The starting design is an 83-residue helical minibinder that lays its first two helices against a mostly helical face of its target, a DUF892 family protein from Acidobacteriota.

Target sequence: MKFFSANLSNLRELYINQLQMLLSTERQIIHAIPKMIEKAGDLQIKQALQSHLQETEVQVRRLEEILRQTTGEAEMVKCKALAALVEEAENMIQDASDESVRDAAIIAAIQRIEHYEIATYGAVRHFAQILGESTPAQLLDQTIKEEGHADHLLSSIADRVNPYAQKAA

Starting design: MTKEEAFDILTALYIKAYNIIINGNLSEDEKERLRDAIDAIYDSYDDDDITKEDLREAVDEAEERAGDNSDAFDEVREMVENA

Modelled complex:
Amino acid sequence: MKFFSANLSNLRELYINQLQMLLSTERQIIHAIPKMIEKAGDLQIKQALQSHLQETEVQVRRLEEILRQTTGEAEMVKCKALAALVEEAENMIQDASDESVRDAAIIAAIQRIEHYEIATYGAVRHFAQILGESTPAQLLDQTIKEEGHADHLLSSIADRVNPYAQKAA
Amino acid sequence: MTKEEAFDILTALYIKAYNIIINGNLSEDEKERLRDAIDAIYDSYDDDDITKEDLREAVDEAEERAGDNSDAFDEVREMVENA
Repeated sequence: MKFFSANLSNLRELYINQLQMLLSTERQIIHAIPKMIEKAGDLQIKQALQSHLQETEVQVRRLEEILRQTTGEAEMVKCKALAALVEEAENMIQDASDESVRDAAIIAAIQRIEHYEIATYGAVRHFAQILGESTPAQLLDQTIKEEGHADHLLSSIADRVNPYAQKAA
Repeated sequence: MTKEEAFDILTALYIKAYNIIINGNLSEDEKERLRDAIDAIYDSYDDDDITKEDLREAVDEAEERAGDNSDAFDEVREMVENA
């Protein structure tokens, strides 16, 4: 009998599936960030995104470590929700002809992605806690905190940058 | 090679190429050709059939389009050969 698992029969299976989708999420973000850095005009946005790229590479390694300890290998499941967020971000950036408007769009797109991650990591951390996976829960919490700090930084930059987009016309 | 190894190589190639696009001494036409090559590689990523030869070809395509920056991919080529 052959099983092609999409069967989520218990919390551990859901936990593993969501870890695998988070790994796909982080790898898609790594691909998206350099394109956004190229398109950004504002130096603080570029610097924040370069720092976030480095953080995201570390977050991938955390997920790989967790998955190897949990299942023996670090496999992905395609995260379609993140792919849609990235596609929408790319369209918005492409359609923004003014540099200041494009910078506002980049910040908005990244913050949506960060909040998707905060929500998803939060749920998966809670699964890890219930399952008694203490070290994974701590690693996931570290990522949640990093995403929260990145979100606050981008909000601060947006306070300065977004008013410039009002003056584009 | 594993899917993980293929992903690591594609990621390294992609990051090196975009660093050249952002910081390199390329014309706008050269940048566009390098972007096109890298986007083609990304579009292949979801394909489970990516081989070592596919990755060698991807590195070759990027090197051809990198102008004076082609040695930036030496490390990525080593990753391909060691996979």

Helix 1 provides most of the contact. Its F7, T11, Y14 and Y18 follow a strip formed by target R27, I30, H31, P34 and K35, and its I21 and I22 sit near target I37 and E38. From helix 2, Y42 leans on target H31 and Y45 on target M76. Salt bridges join binder E4, R35 and D39 to target R68, E38 and K35, respectively.

All structures and binding changes here are computed predictions, not laboratory measurements. Each round makes replacements in the parent, the best binder so far.

## Round 1: The start of helix 1

What happens with K to E at position 3 and E to S at position 4?

Result: Predicted affinity increases, and both replacements are kept. Binder K3 has no stable partner, whereas E3 hydrogen-bonds to the backbone of target M1. Position 4 trades its salt bridge with target R68 and its contact with A74 for a hydrogen bond to target E64. A small neutral side chain may suit that acidic neighbor, though either replacement could be responsible.

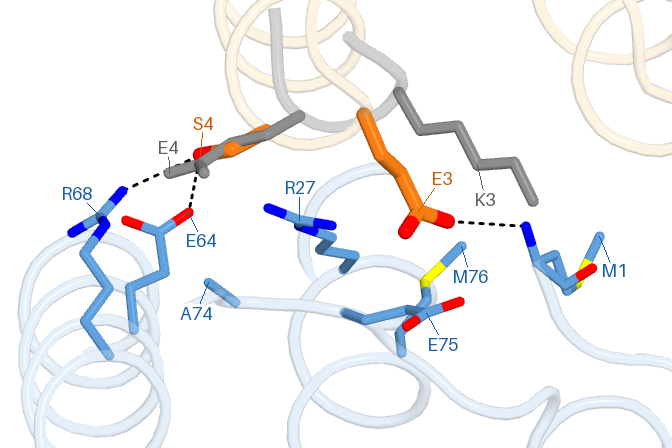
K to E at position 3 and E to S at position 4 near target M1, E64 and R68, with old side chains gray, new ones orange and target residues blue. Here and below, any dashes link polar atoms that lie close in one sampled model; a bond that most other predictions lack is treated as absent in the text.

## Round 2: Two valines

How does the parent respond to E to V at position 3 and I to V at position 22?

Result: The pair is disfavored by the calculation and dropped. The variant has no reliable placement, so only the old contacts offer clues. Valine cannot form the side-chain hydrogen bond that binder E3 makes to target M1, and at position 22 it may be too short to cover target I37 and E38.

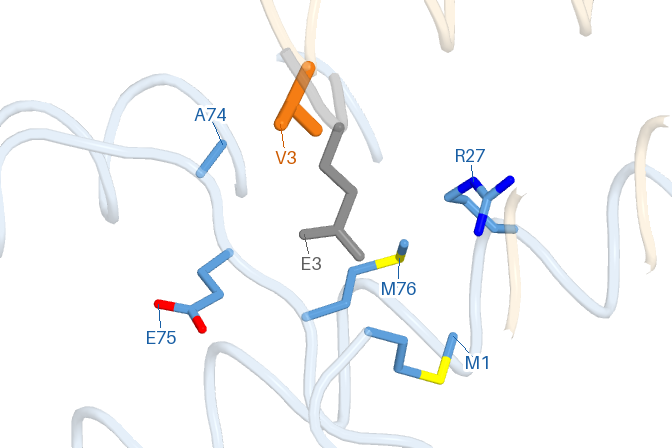
E to V at position 3, with target M1, R27 and E75.

## Round 3: Positions 4 and 35

What follows from S to G at position 4 and R to E at position 35?

Result: A large predicted loss leaves the parent in place. How the variant sits is uncertain, but the charge reversal probably turns the salt bridge between binder R35 and target E38 into a repulsion. Glycine also lacks the hydroxyl for bonding to target E64 and tends to loosen helices.

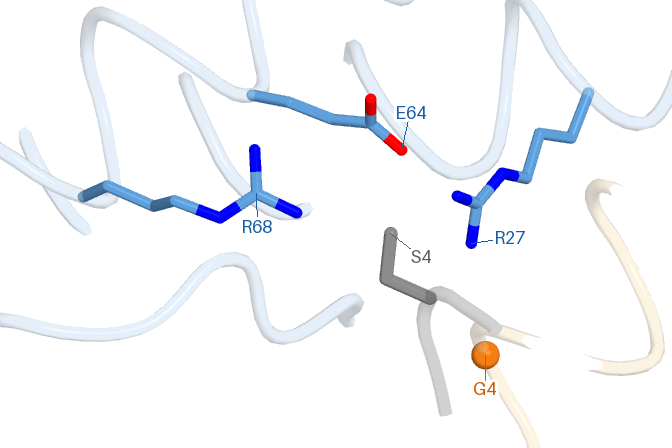
S to G at position 4, with target R27, E64 and R68.

## Round 4: Two glutamates

What about Y to E at position 14 with R to E at position 35?

Result: Predicted affinity decreases sharply, and neither is kept. In the parent, Y14 hydrogen-bonds to target H31 and rests against H31 and K35. No dependable pose emerges for the variant, which plausibly suffers both from losing that ring and from placing an acid opposite target E38.

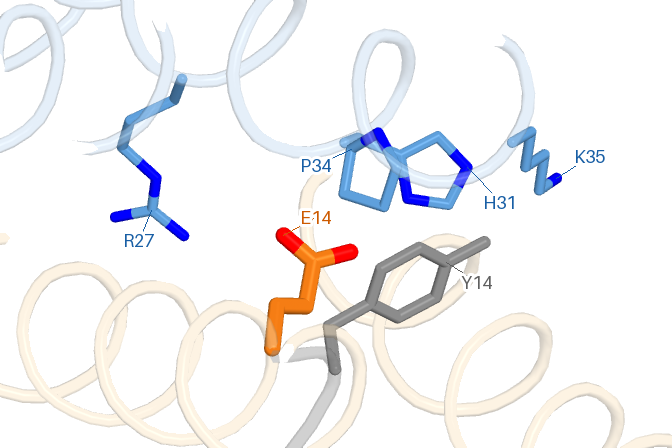
Y to E at position 14, with target H31, P34 and K35.

## Round 5: Positions 21 and 42

How do I to N at position 21 and Y to L at position 42 fare?

Result: They are predicted to destabilize the complex greatly and are discarded. Binder I21 normally lies against target E38, and Y42 against target H31. The new contacts are unclear, but polar asparagine offers less greasy surface and leucine has no flat ring, so packing may suffer at both sites.

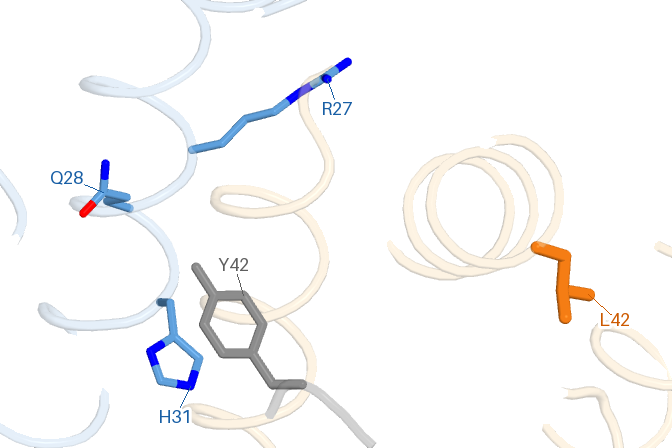
Y to L at position 42, with the variant overlaid on the parent's pose near target R27, Q28 and H31.

## Round 6: A ring and a loop

What is the effect of Y to F at position 42 and D to E at position 48?

Result: This pair is expected to reduce affinity, so the parent stays. Binder F42 still meets target H31, while position 48 loses a glancing contact with target M1. The tyrosine hydroxyl may matter, but these contacts do not clearly explain the loss.

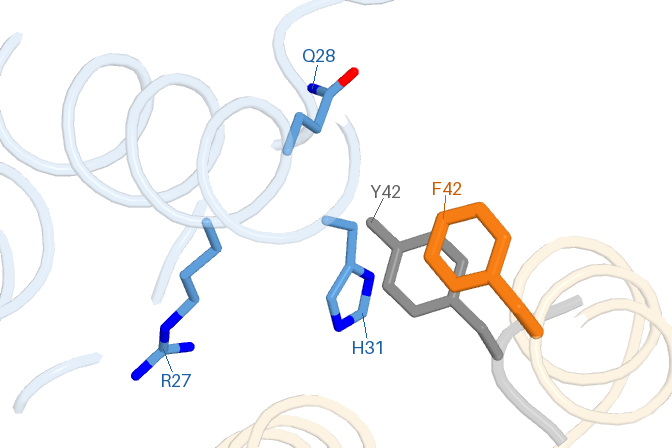
Y to F at position 42, with target R27, Q28 and H31.

## Round 7: Positions 8, 15 and 45

What comes of D to E at position 8, I to T at position 15 and Y to F at position 45?

Result: The set is strongly disfavored by the calculation and is not kept. In the parent, D8 pairs with target R61 but also sits near the like charge of E64. Binder I15 grazes target L53 and E57, and Y45 grazes target M76. A longer acid might upset the charge balance, or threonine might suit the leucine poorly, but without a trustworthy pose the cause stays open.

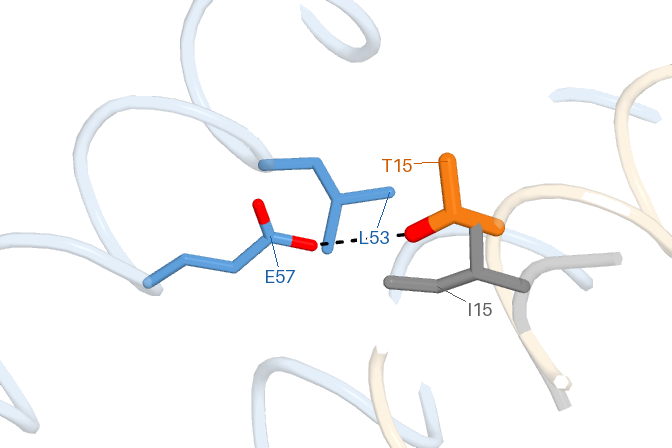
I to T at position 15, with target L53 and E57.

## Round 8: Histidine and isoleucine

Where do Y to H at position 14 and R to I at position 35 lead?

Result: Predicted affinity decreases steeply, and the parent is retained. The variant cannot be placed with confidence. Histidine offers target H31 and K35 a smaller, more polar ring, and isoleucine cannot form a salt bridge with target E38. Three variants lacking binder R35 have now fared badly, which suggests it matters, although none changes it alone.

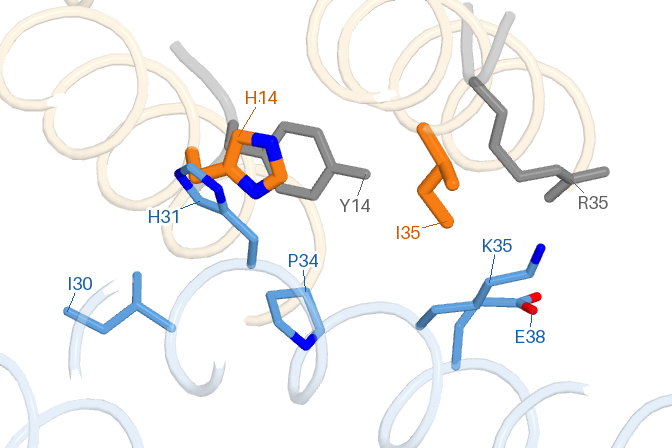
Y to H at position 14 and R to I at position 35, with target H31, P34, K35 and E38.

## Round 9: Positions 14 and 46

What happens with Y to I at position 14 and D to M at position 46?

Result: A large predicted gain makes this the new parent. Binder I14 gives up tyrosine's hydrogen bond and nestles against target H31 and P34. Position 46 exchanges a salt bridge with target K78 for packing against Q28.

The surrounding contacts shift too. Binder E3 leaves target M1 for a salt bridge with R27, and binder L10 and T11 both reach target H31. Target E64 loses its hydrogen bond to binder S4, but also its like-charge encounter with binder D8. Nonpolar side chains may let the helices seat better, though the two replacements' contributions cannot be separated.

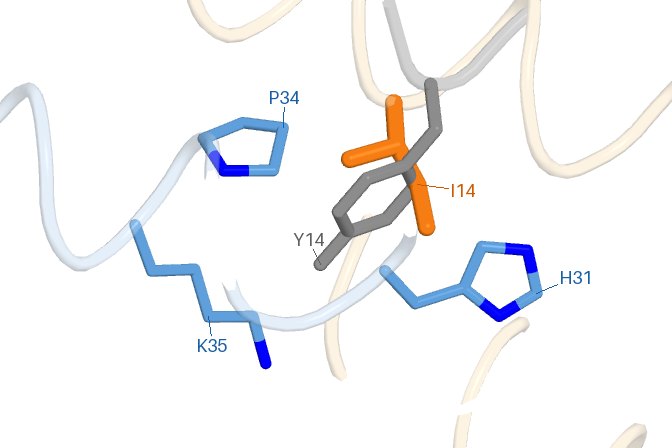
Y to I at position 14, with target H31, P34 and K35.

## Round 10: Positions 25, 45 and 53

How do N to D at position 25, Y to F at position 45 and E to D at position 53 fare?

Result: They are expected to enhance affinity, and all three carry forward. The ring at position 45 moves from target H31 to R27 and M76, where arginine's long stem and methionine plausibly suit phenylalanine. Binder E3 adds packing against target R27 and E75, and S4 regains its bond to target E64, while binder F7, L10 and T11 release target H31.

Positions 25 and 53 have no lasting target contact before or after, making F45 the likeliest contributor. However, it also appears in the disfavored set of round 7, so any benefit may depend on context or be outweighed there.

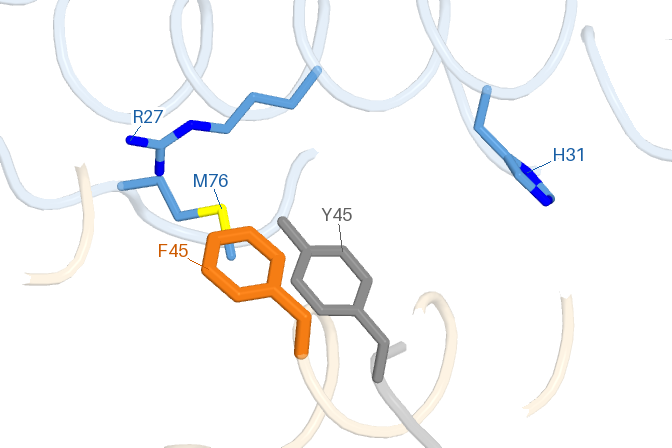
Y to F at position 45, with target R27, H31 and M76.

## Round 11: Along helix 2

What do K to E at position 31 and M to L at position 46 bring?

Result: The calculation strongly disfavors them, and both are dropped. Binder K31 only brushes target E38, but glutamate there puts two negative charges together. Binder L46 keeps target Q28 and swaps M76 for K78. Meanwhile, binder T11 loses target I30 and E57, and binder I15 loses target L53. Repulsion, leucine's branched shape, or both may unseat helix 1.

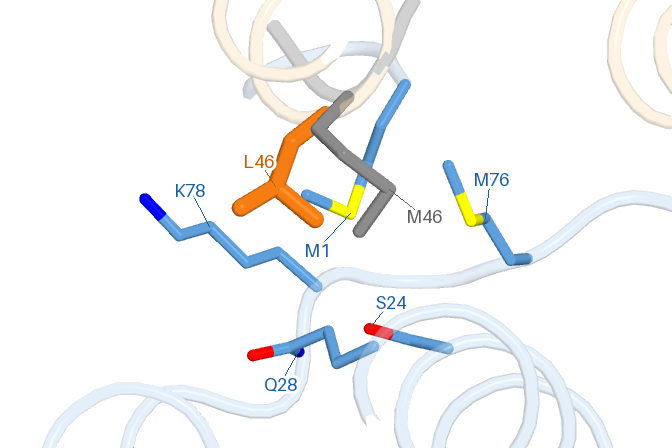
M to L at position 46, with target Q28, M76 and K78.

## Round 12: Positions 7, 14 and 46

What about F to E at position 7, I to W at position 14 and M to L at position 46?

Result: The predicted loss is large, and the parent stands. No convincing arrangement is found for this complex. Glutamate puts a charge where binder F7 covers target R27 and I30, tryptophan may crowd target H31 and P34, and leucine may again miss target M76. Any of these could contribute.

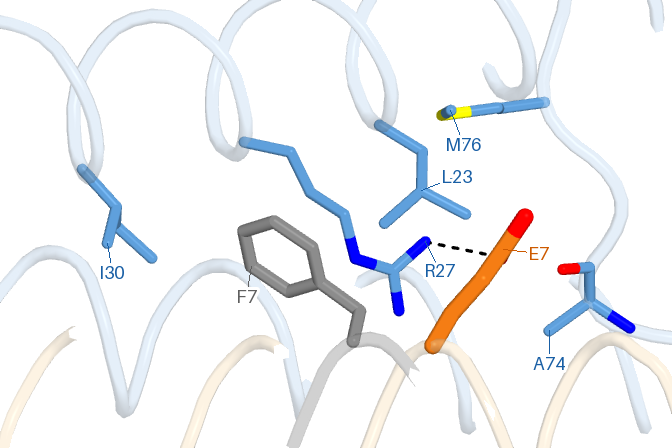
F to E at position 7, with target L23, R27, I30 and M76.

## Round 13: Helix 4

How does the parent respond to D to S at position 71 and N to A at position 82?

Result: Predicted affinity is essentially unchanged, and the replacements are not adopted. Neither position holds a contact with the target before or after, which fits the neutral outcome.

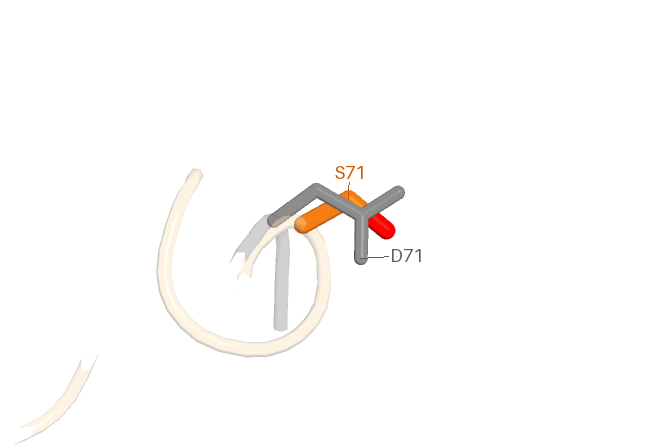
D to S at position 71, with no target residue near enough to draw.

## Round 14: Positions 12 and 79

What follows from A to L at position 12 and M to A at position 79?

Result: The pair is predicted to destabilize the complex and is set aside. Neither site engages the target in either design, yet the interface shifts. Binder F7 trades target I30 for M76, binder I14 loses target P34, and binder F45 loses target R27. Changing side-chain sizes in helices 1 and 4 may alter how the bundle presents its binding face.

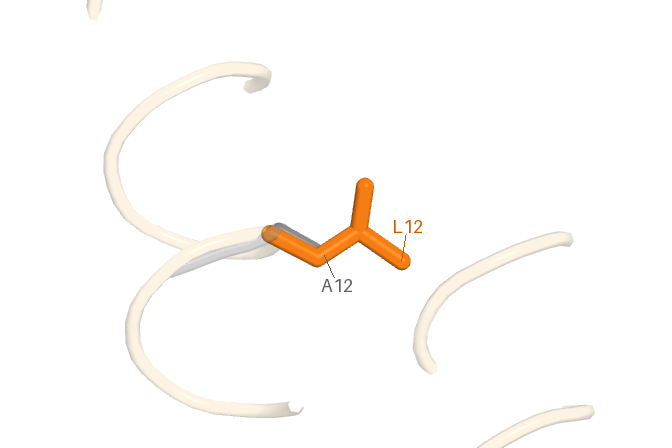
A to L at position 12, with no target residue close enough to show.

## Round 15: Two isoleucines

What is the effect of I to V at position 38 and I to T at position 41?

Result: Predicted affinity decreases, so both isoleucines stay. Position 38 loses a faint contact with target H31, and position 41 has no consistent partner on the target either way. Smaller or more polar side chains might support helix 2 less well, but the contacts alone explain little.

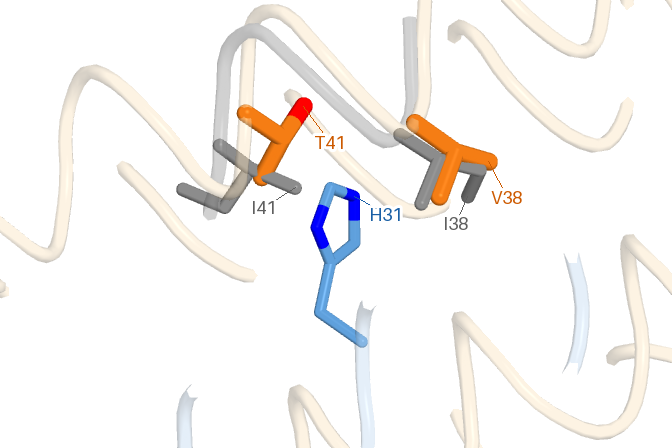
I to V at position 38 and I to T at position 41, with target H31.

## Round 16: Positions 41 and 49

What comes of I to T at position 41 with D to E at position 49?

Result: This is a predicted loss, and the parent is unchanged. Neither position makes a lasting target contact before or after, but binder I14 slips off target P34 and binder I15 off target L53. Threonine at 41 is shared with the previous round, which suggests an indirect cost without isolating it.

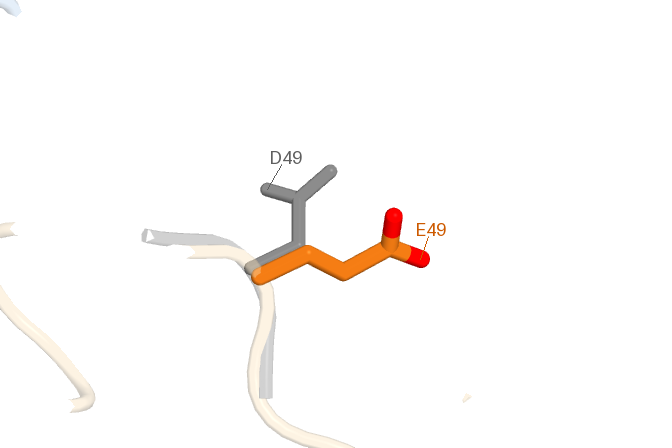
D to E at position 49, with no target residue within drawing range.

## What this target wants

The best design is the parent from round 10, with a large predicted gain over the start. It carries E3 and S4 from round 1, I14 and M46 from round 9, and D25, F45 and D53 from round 10, and its interface is modelled with confidence.

Final design: MTESEAFDILTALIIKAYNIIINGDLSEDEKERLRDAIDAIYDSFMDDDITKDDLREAVDEAEERAGDNSDAFDEVREMVENA

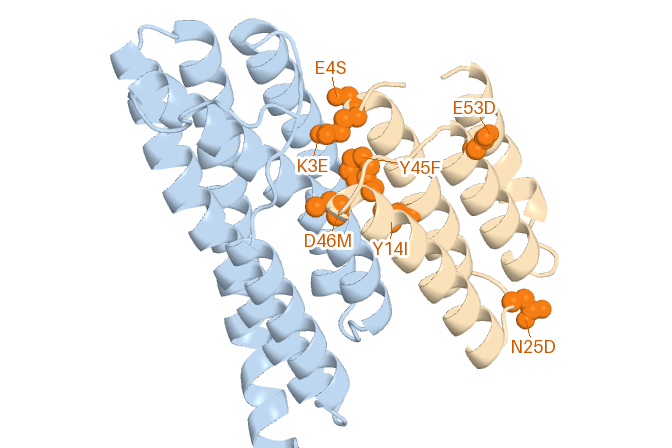
The whole final complex, with the target pale blue, the binder pale orange and side chains that differ from the start as orange spheres.

The predictions favor a largely nonpolar stripe along helix 1. It places aromatic F7 on target R27 and I30, small T11 on target I30 and E57, and branched I14 on target H31 and P34. Binder I15 meets target L53, while binder Y18, I21 and I22 cover the stretch from target P34 to E38. On helix 2, the favored set is Y42 against target H31, F45 against target R27 and M76, and flexible M46 against target Q28 and M76.

Matched polar groups surround this packing in the model. Binder E3, D39 and D47 supply acids for target R27, K35 and K78, respectively. Binder R35 supplies a positive charge for target E38, and binder S4 a hydrogen bond for target E64.

Since replacements always come in groups, preferences at single positions remain inferences. With that limit, the predictions favor avoiding acids at binder positions 31 and 35 opposite target E38, charged or polar residues at 7, 14, 15 and 21, tryptophan at 14, and leucine at 42 or 46. They also favor preserving binder A12, I38, I41 and M79, which make little or no contact with the target but may hold the binding face in shape.